# Shaping a minibinder for a GntR-family regulator

The target is a GntR-family transcriptional regulator from Micromonosporaceae, and the sequence used here may be a single domain of it. The site of interest spans two helical stretches, a bit of strand and the neighbouring loops, with a mixture of hydrophobic, polar and charged side chains.

Target sequence: MLLSQSVINTGRANRLQGASVPIPPTMNELISDLLKRIEVGELRPGSQIPSTQELSDHYDLSLSTIHRAVARLREQGVLVGRPGRGVFVAERPQH

The starting design was a helical minibinder of 63 residues: PSVAESIAENERILRGLPPDNDYVQMAQHILENMRRLGSADEITILILRVIRRMIARLEAAAQ

Here is the predicted structure of the unmutated complex.
Amino acid sequence: MLLSQSVINTGRANRLQGASVPIPPTMNELISDLLKRIEVGELRPGSQIPSTQELSDHYDLSLSTIHRAVARLREQGVLVGRPGRGVFVAERPQH
Amino acid sequence: PSVAESIAENERILRGLPPDNDYVQMAQHILENMRRLGSADEITILILRVIRRMIARLEAAAQ
């Protein structure tokens, strides 16, 4: 009887389905680092942020994680997307 | 802390800071979005917390 083995298998499935995590720590770190770069002047208003691929490679995060982090910052007005051009730091808060 | 308490605390802090500072203006924009959306999810709270830390660093540097 191998009941302890089935518990291990359930643990793996639980990891795939039980996650209702609002913000993973790595997404938190990416968002914090981007805001810090804006604060110190590395990313100036109107400048282009690194591409999704560059961010993924630099932070070792999936493309979907990068997309979600960027989408949140765009929703809050910190970043603005320009189709075909990329994502830029907002030049001024819009009213 | 509740969402309403977080908004009130951030508004109080921002009133004491230069209104032409870019980070102060960003924080005001984010707070306005929080009020308009009627929600304060974890990512919005994170953004405000990070901006508050950046403002605190500016205050320390201006000493």

Every rise or fall in binding described here, like every structure, was a computational prediction that no experiment checked. In each trial, a script made mutations in the working design, the best binder so far, and the result was compared with that design. All mutations are in the binder, and target residues are always identified as such.

## Along the second and third helices

Trial 1 combined Gln25His in helix 2 with Ile47Gln and Leu58Phe in helix 3, and computed binding went down. Neither the starting design nor the variant could be placed reliably on the target, so there were no trustworthy contacts to explain the drop.

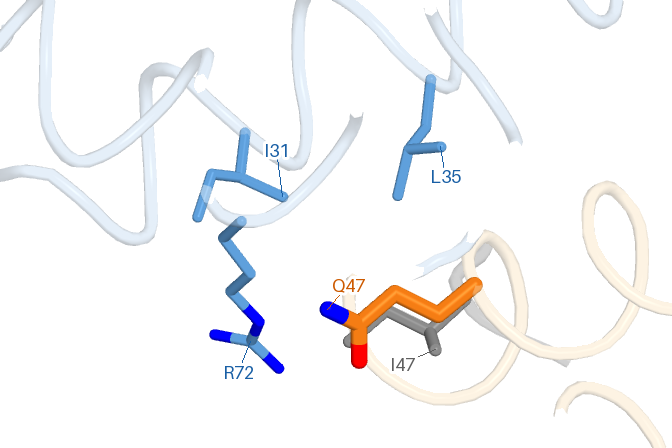
Ile47Gln near target Ile31, Leu35 and Arg72, with the old binder laid onto the new pose, the old side chain in gray, the new one in orange and target residues in blue. In every panel, a dashed line is a polar contact in that particular model; some don't hold up in repeat predictions, and the text doesn't count them.

Trial 2, with Glu42Leu and Arg57Gln, was inferior by the score. It removed a charge near each end of helix 3, but the binder's position remained uncertain, and so did the cause.

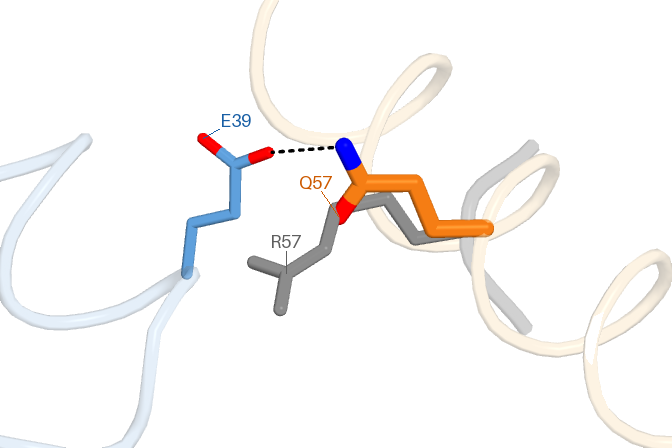
Arg57Gln beside target Glu39, with the old binder superimposed on the new pose.

In trial 3, Tyr23Leu, Ile30Gln and Leu58Val made the design less likely to bind, by the model. Helix 2 lost an aromatic ring and a hydrophobic side chain, and a helix 3 side chain was shortened. Again, no dependable complex emerged to interpret.

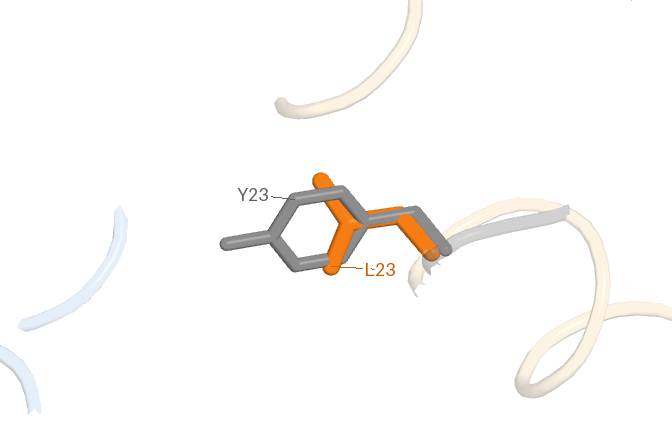
Tyr23Leu, with the old binder laid onto the new pose and no target residue near enough to draw.

Trial 4 brought Asn33His to helix 2 and Ile43Leu and Leu46Phe to helix 3, and computed binding fell. With the docking still unresolved, the effect of the two new rings and the reshaped side chain could not be traced. The starting sequence remained the working design.

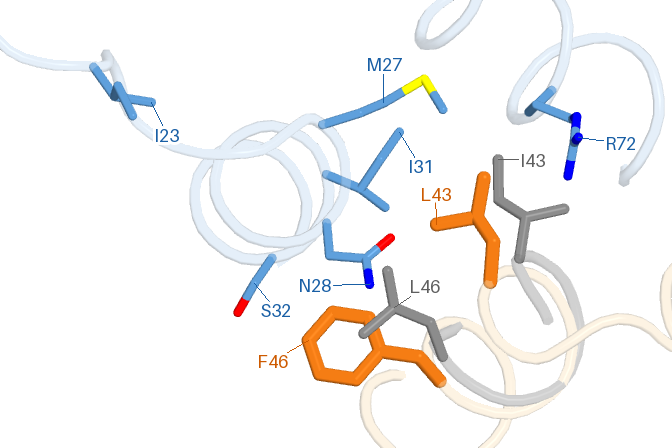
Ile43Leu and Leu46Phe among target Ile23, Met27, Asn28, Ile31, Ser32 and Arg72.

## Helix 2 and the surface around target Gln76

Trial 5 paired His29Ser with Met34Gln, both in helix 2, and was far superior by the score. The binder now took up a well-defined position, with its Ser29 resting against target Pro93 and its Gln34 hydrogen bonding to target Gln76.

Glutamine's amide can both donate and accept hydrogen bonds, which makes it a natural partner for another glutamine. However, the mutations arrived together, so neither could claim the gain alone, and their own contacts may not be the whole reason the complex settled. This variant became the working design.

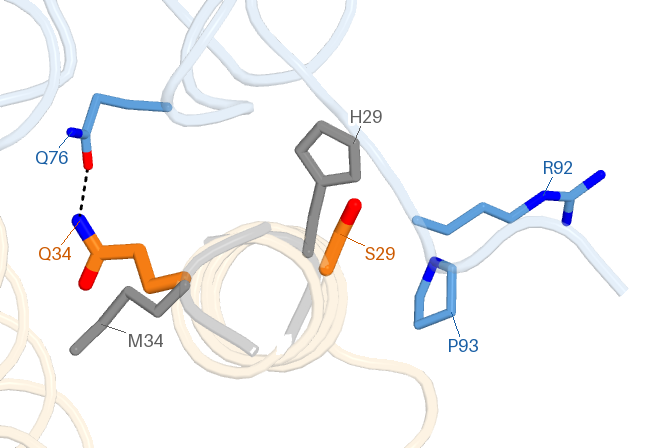
His29Ser and Met34Gln with target Gln76, Arg92 and Pro93, the old binder overlaid on the new pose.

Trial 6 made three more helix 2 mutations, Asp22Asn, Asn33Asp and Leu37Thr, and computed binding went down sharply. In the working design, Asp22 formed a salt bridge with target Arg44, Asn33 hydrogen bonded to the backbone of target Glu75 and Gln76, and Leu37 lay against those same two residues.

The variant had no reliable placement. Plausibly, neutral asparagine weakened the pairing with the arginine, while aspartate at binder position 33 removed a hydrogen bond donor and put negative charge beside a glutamate. The shorter threonine may also have covered less surface.

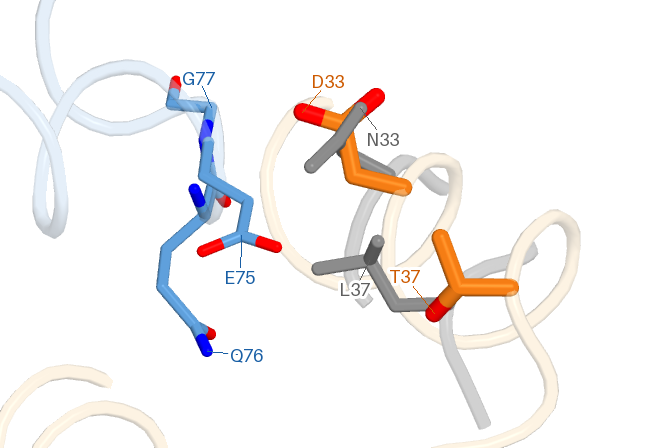
Asn33Asp and Leu37Thr near target Glu75, Gln76 and Gly77, with the variant laid onto the earlier design's pose.

## The rim, from target Glu39 to the target's tail

Asn10Gln, Arg49Gly and Arg57Ala, in trial 7, left computed binding about level. Binder positions 10, in helix 1, and 49, in helix 3, had no lasting contact with the target before or after. Arg57 had formed a salt bridge with target Glu39 while sitting near the like charge of target Lys36. Alanine gave up both the attraction and the repulsion, which may have roughly cancelled. The mutations were not kept.

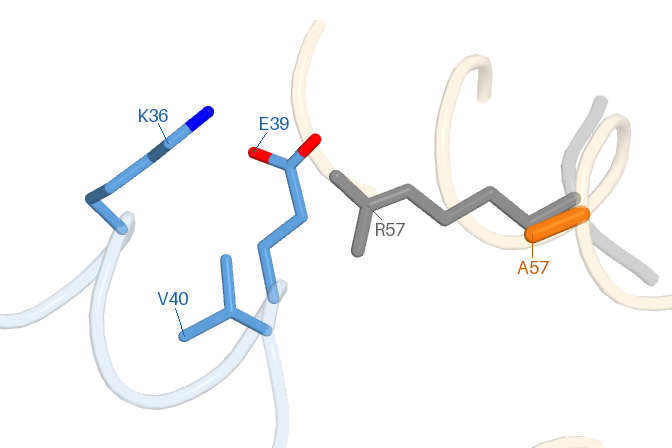
Arg57Ala alongside target Lys36, Glu39 and Val40.

Trial 8 introduced Gln25Tyr, Glu42His and Thr44Ser, and the result was much less likely to bind, by the model. Locally, little looked amiss. Gln25 had touched target Arg92, and tyrosine reached target Glu91 and Pro93 as well. His42 settled against target Asn28, which the glutamate had only grazed, and Ser44 preserved the hydrogen bond to target Gln76.

The losses lay elsewhere on helix 2. Binder Met26 left target Ala90, binder Ser29 left target Pro93, and binder Asn33 lost its hydrogen bond to the backbone of target Glu75. One reading is that the new side chains nudged the helix out of its seat.

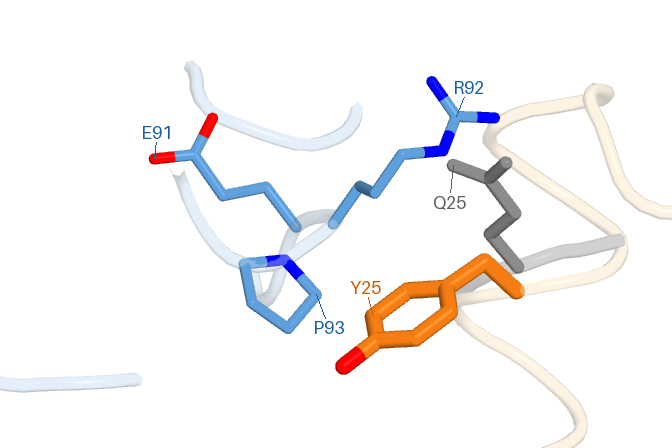
Gln25Tyr next to target Glu91, Arg92 and Pro93.

Trial 9, Ser29Tyr with Gln34Leu, was neither superior nor inferior by the score. The tyrosine kept serine's contact with target Pro93 and added target Ala90, while leucine leaned on target Gln76 in place of the hydrogen bond. Apparently neither a small residue at binder position 29 nor a hydrogen bond from 34 was indispensable, although a gain could have masked a loss. The working design retained Ser29 and Gln34.

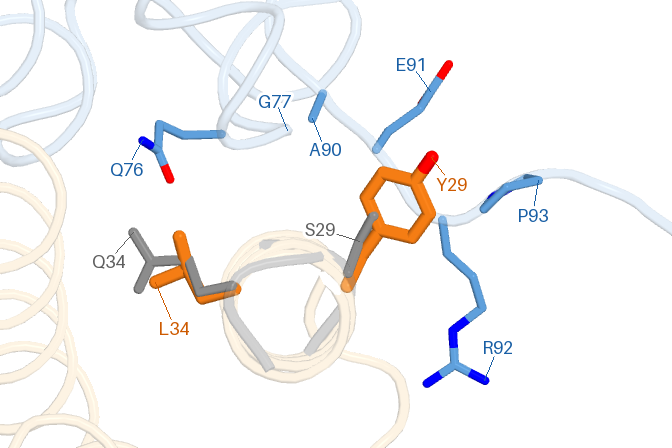
Ser29Tyr and Gln34Leu with target Gln76, Gly77 and Ala90 through Pro93.

## The target's loops and adjoining helices

Trial 10 placed one mutation in each helix, Ser6Arg, Asn33Gln and Ile45Arg, and proved far inferior by the score. Only Asn33 had been in steady contact, fitting against target Gln76 and Gly77 and bonding to the nearby backbone. The variant no longer docked in a definite way. Glutamine carries the same amide one carbon farther out, which may have spoiled that geometry, though the new arginines could also have disturbed the binder itself.

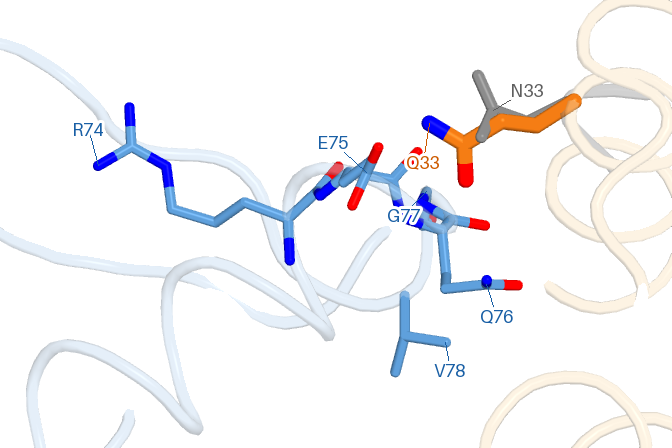
Asn33Gln beside target Arg74 through Val78, with the variant superimposed on the earlier design's pose.

With Tyr23Trp and Ile30Arg in trial 11, computed binding dropped steeply. These helix 2 residues had made nonpolar contacts, Tyr23 with target Pro45 and Ile30 with target Val78, and the variant's position became uncertain. Burying a charge against valine is generally costly, and the larger ring may not have fitted, but the two effects were not separated.

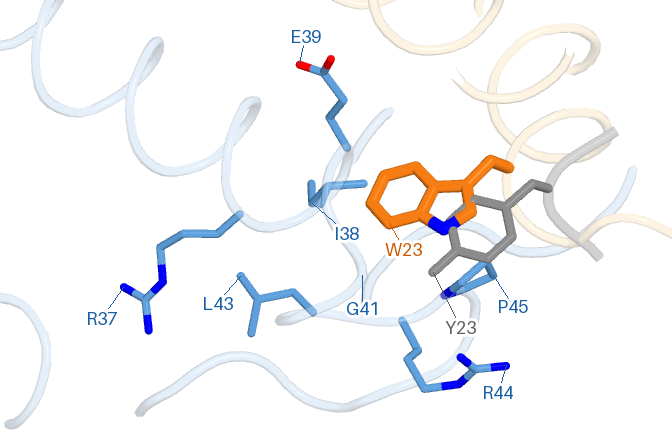
Tyr23Trp near target Ile38, Gly41, Arg44 and Pro45, with the variant placed on the earlier design's pose.

Trial 12 shortened two side chains through Leu37Gly and Ile43Ala, leaving a design less likely to bind, by the model. Glycine lost leucine's contacts with target Glu75 and Gln76. Early in helix 3, Ile43 had spanned target Ile31, Arg72 and Gln76, whereas alanine reached only the arginine. Binder Ser29 gained a hydrogen bond to the backbone of target Arg92, apparently too little to repay the lost packing.

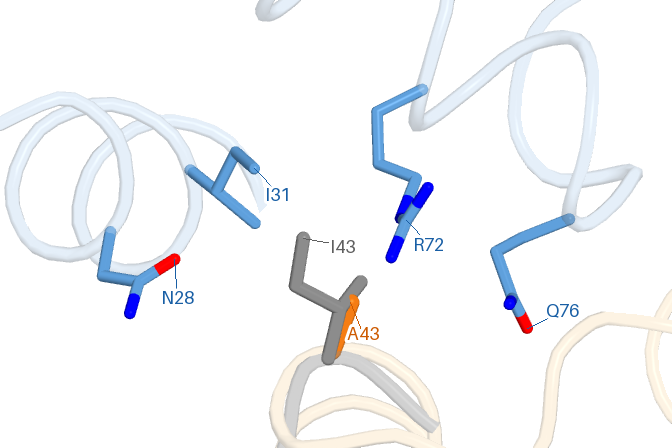
Ile43Ala among target Asn28, Ile31, Arg72 and Gln76.

Trial 13 tested Gln28Glu, Arg36Gln and Arg57Lys, and computed binding was essentially unchanged. In helix 2, position 28 only brushed target Pro93 in either form, and position 36 had no steady partner. Lys57 maintained the salt bridge to target Glu39 without arginine's close approach to target Lys36. That tidier arrangement brought no clear benefit in this combination, and the working design stayed as it was.

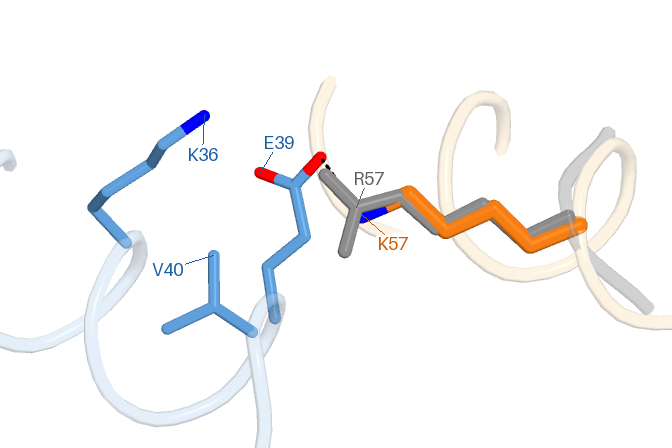
Arg57Lys with target Lys36, Glu39 and Val40.

In trial 14, Ile30Glu, Asn33Glu and Thr44Val gave a design far inferior by the score. Ile30 had covered target Val78, Asn33 had bonded to the target's backbone, and Thr44 had hydrogen bonded to target Gln76. No convincing complex remained. Each mutation could have contributed: the glutamates put charge by a hydrophobic residue and near acidic target Glu75, while valine has threonine's shape without its hydroxyl.

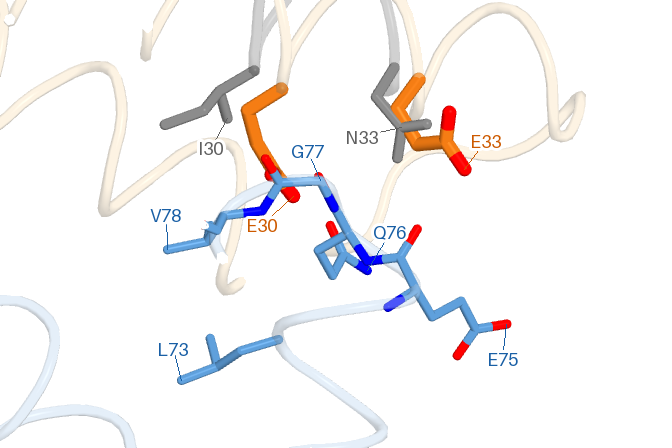
Ile30Glu and Asn33Glu near target Leu73 and Glu75 through Val78, with the variant overlaid on the earlier design's pose.

## The stretch from target Ile31 to Pro45

Trial 15 combined Asp22Glu, Arg36Lys and Leu46Met, and computed binding went up. In helix 3, Leu46 had only skimmed target Ser32 and Leu35. The longer, more flexible methionine nestled against both and reached target Ile31 too. Glu22 preserved aspartate's salt bridge with target Arg44 and its contact with target Pro45, and position 36 still had no steady partner. Elsewhere, binder Gln28 came to rest against target Pro93.

Better coverage of the hydrophobic patch by methionine is an appealing explanation, although no variant isolated it. All three mutations entered the working design.

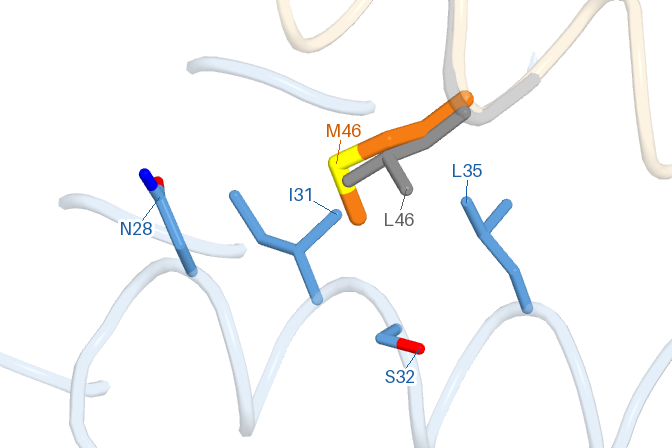
Leu46Met beside target Asn28, Ile31, Ser32 and Leu35.

Glu22Gln, Ser29Tyr and Ile43Phe made up trial 16, and the variant was much less likely to bind, by the model. Gln22 still touched target Pro45 but lost the salt bridge. Tyr29 met target Ala90 instead of target Arg92 and Pro93, while Phe43 kept the same partners as isoleucine.

Binder Met26 and Gln28 also lost contacts with the target's tail, and binder Asn33 lost its bond to the backbone of target Glu75, echoing trial 8. Since Tyr29 had been tolerated in trial 9, the lost charge, the bulkier Phe43 or the combination may have been responsible.

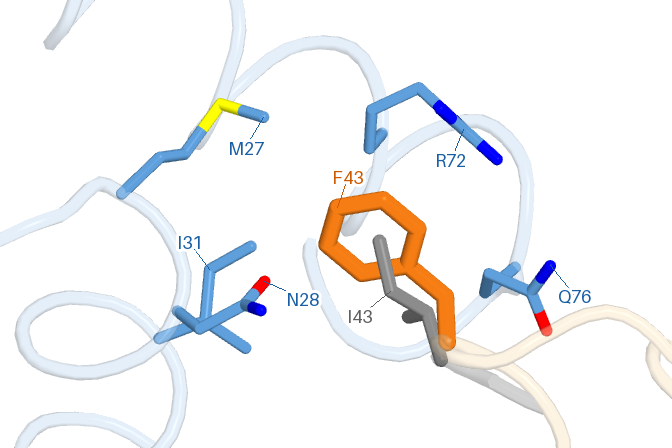
Ile43Phe among target Met27, Asn28, Ile31, Arg72 and Gln76.

Trial 17 introduced Tyr23Asp, Glu32Asp and Met54Glu, and computed binding went far down. Tyr23 had rested on target Pro45, Glu32 had made glancing contact with target Pro93, and Met54, in helix 3, had lain against target Glu39. The variant could not be positioned with confidence. Losing the ring beside the proline and setting one glutamate next to another were both plausible causes.

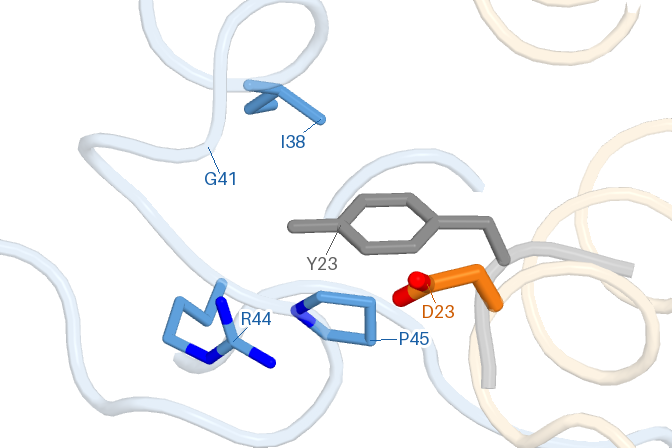
Tyr23Asp near target Ile38, Gly41, Arg44 and Pro45, with the variant laid onto the earlier design's pose.

## The interface as a whole

The best design was the one from trial 15, carrying Asp22Glu, His29Ser, Met34Gln, Arg36Lys and Leu46Met. By the score, it was far superior to the start.

Final sequence: PSVAESIAENERILRGLPPDNEYVQMAQSILENQRKLGSADEITIMILRVIRRMIARLEAAAQ

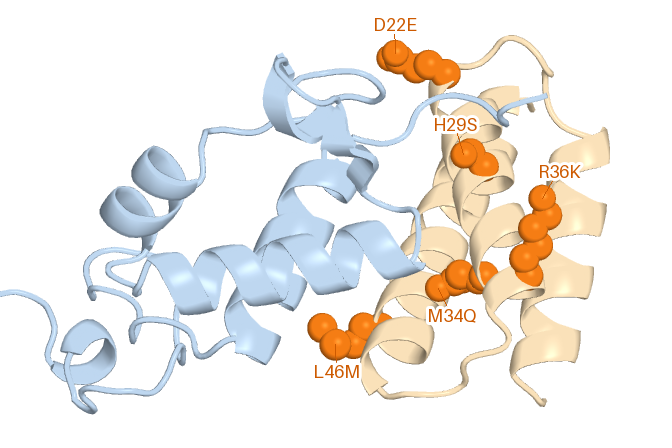
The final complex, with the target in pale blue, the binder in pale orange and side chains that differ from the start as orange spheres.

The predictions favored a binder that lays two helices across this site, with hydrophobic side chains in the middle. On helix 2, Tyr23 covered target Pro45, Met26 reached target Ile38 and Ala90, and Ile30 met target Val78. On helix 3, Ile43, Met46, Ile47 and Val50 together covered target Ile31, Leu35 and Val78.

Around that core, the model favored asparagine at binder position 33 for the backbone of target Glu75 and Gln76, with Thr44 and Gln34 bonding to target Gln76 and Leu37 packed alongside. Acidic binder residues at 22 and 41 paired with target Arg44 and Arg72, and binder Arg53 paired with target Glu39. Binder positions 36 and 57 appeared more forgiving, as did 29 and 34 when changed together.

Because the mutations came in groups, the warnings are inferences. The predictions argued against putting charge at binder positions 23, 30 or 54, replacing Asn33, neutralizing position 22, or trimming 37 and 43. They also favored caution with added bulk, since a larger side chain could keep or gain contacts of its own while the rest of helix 2 lost some of theirs.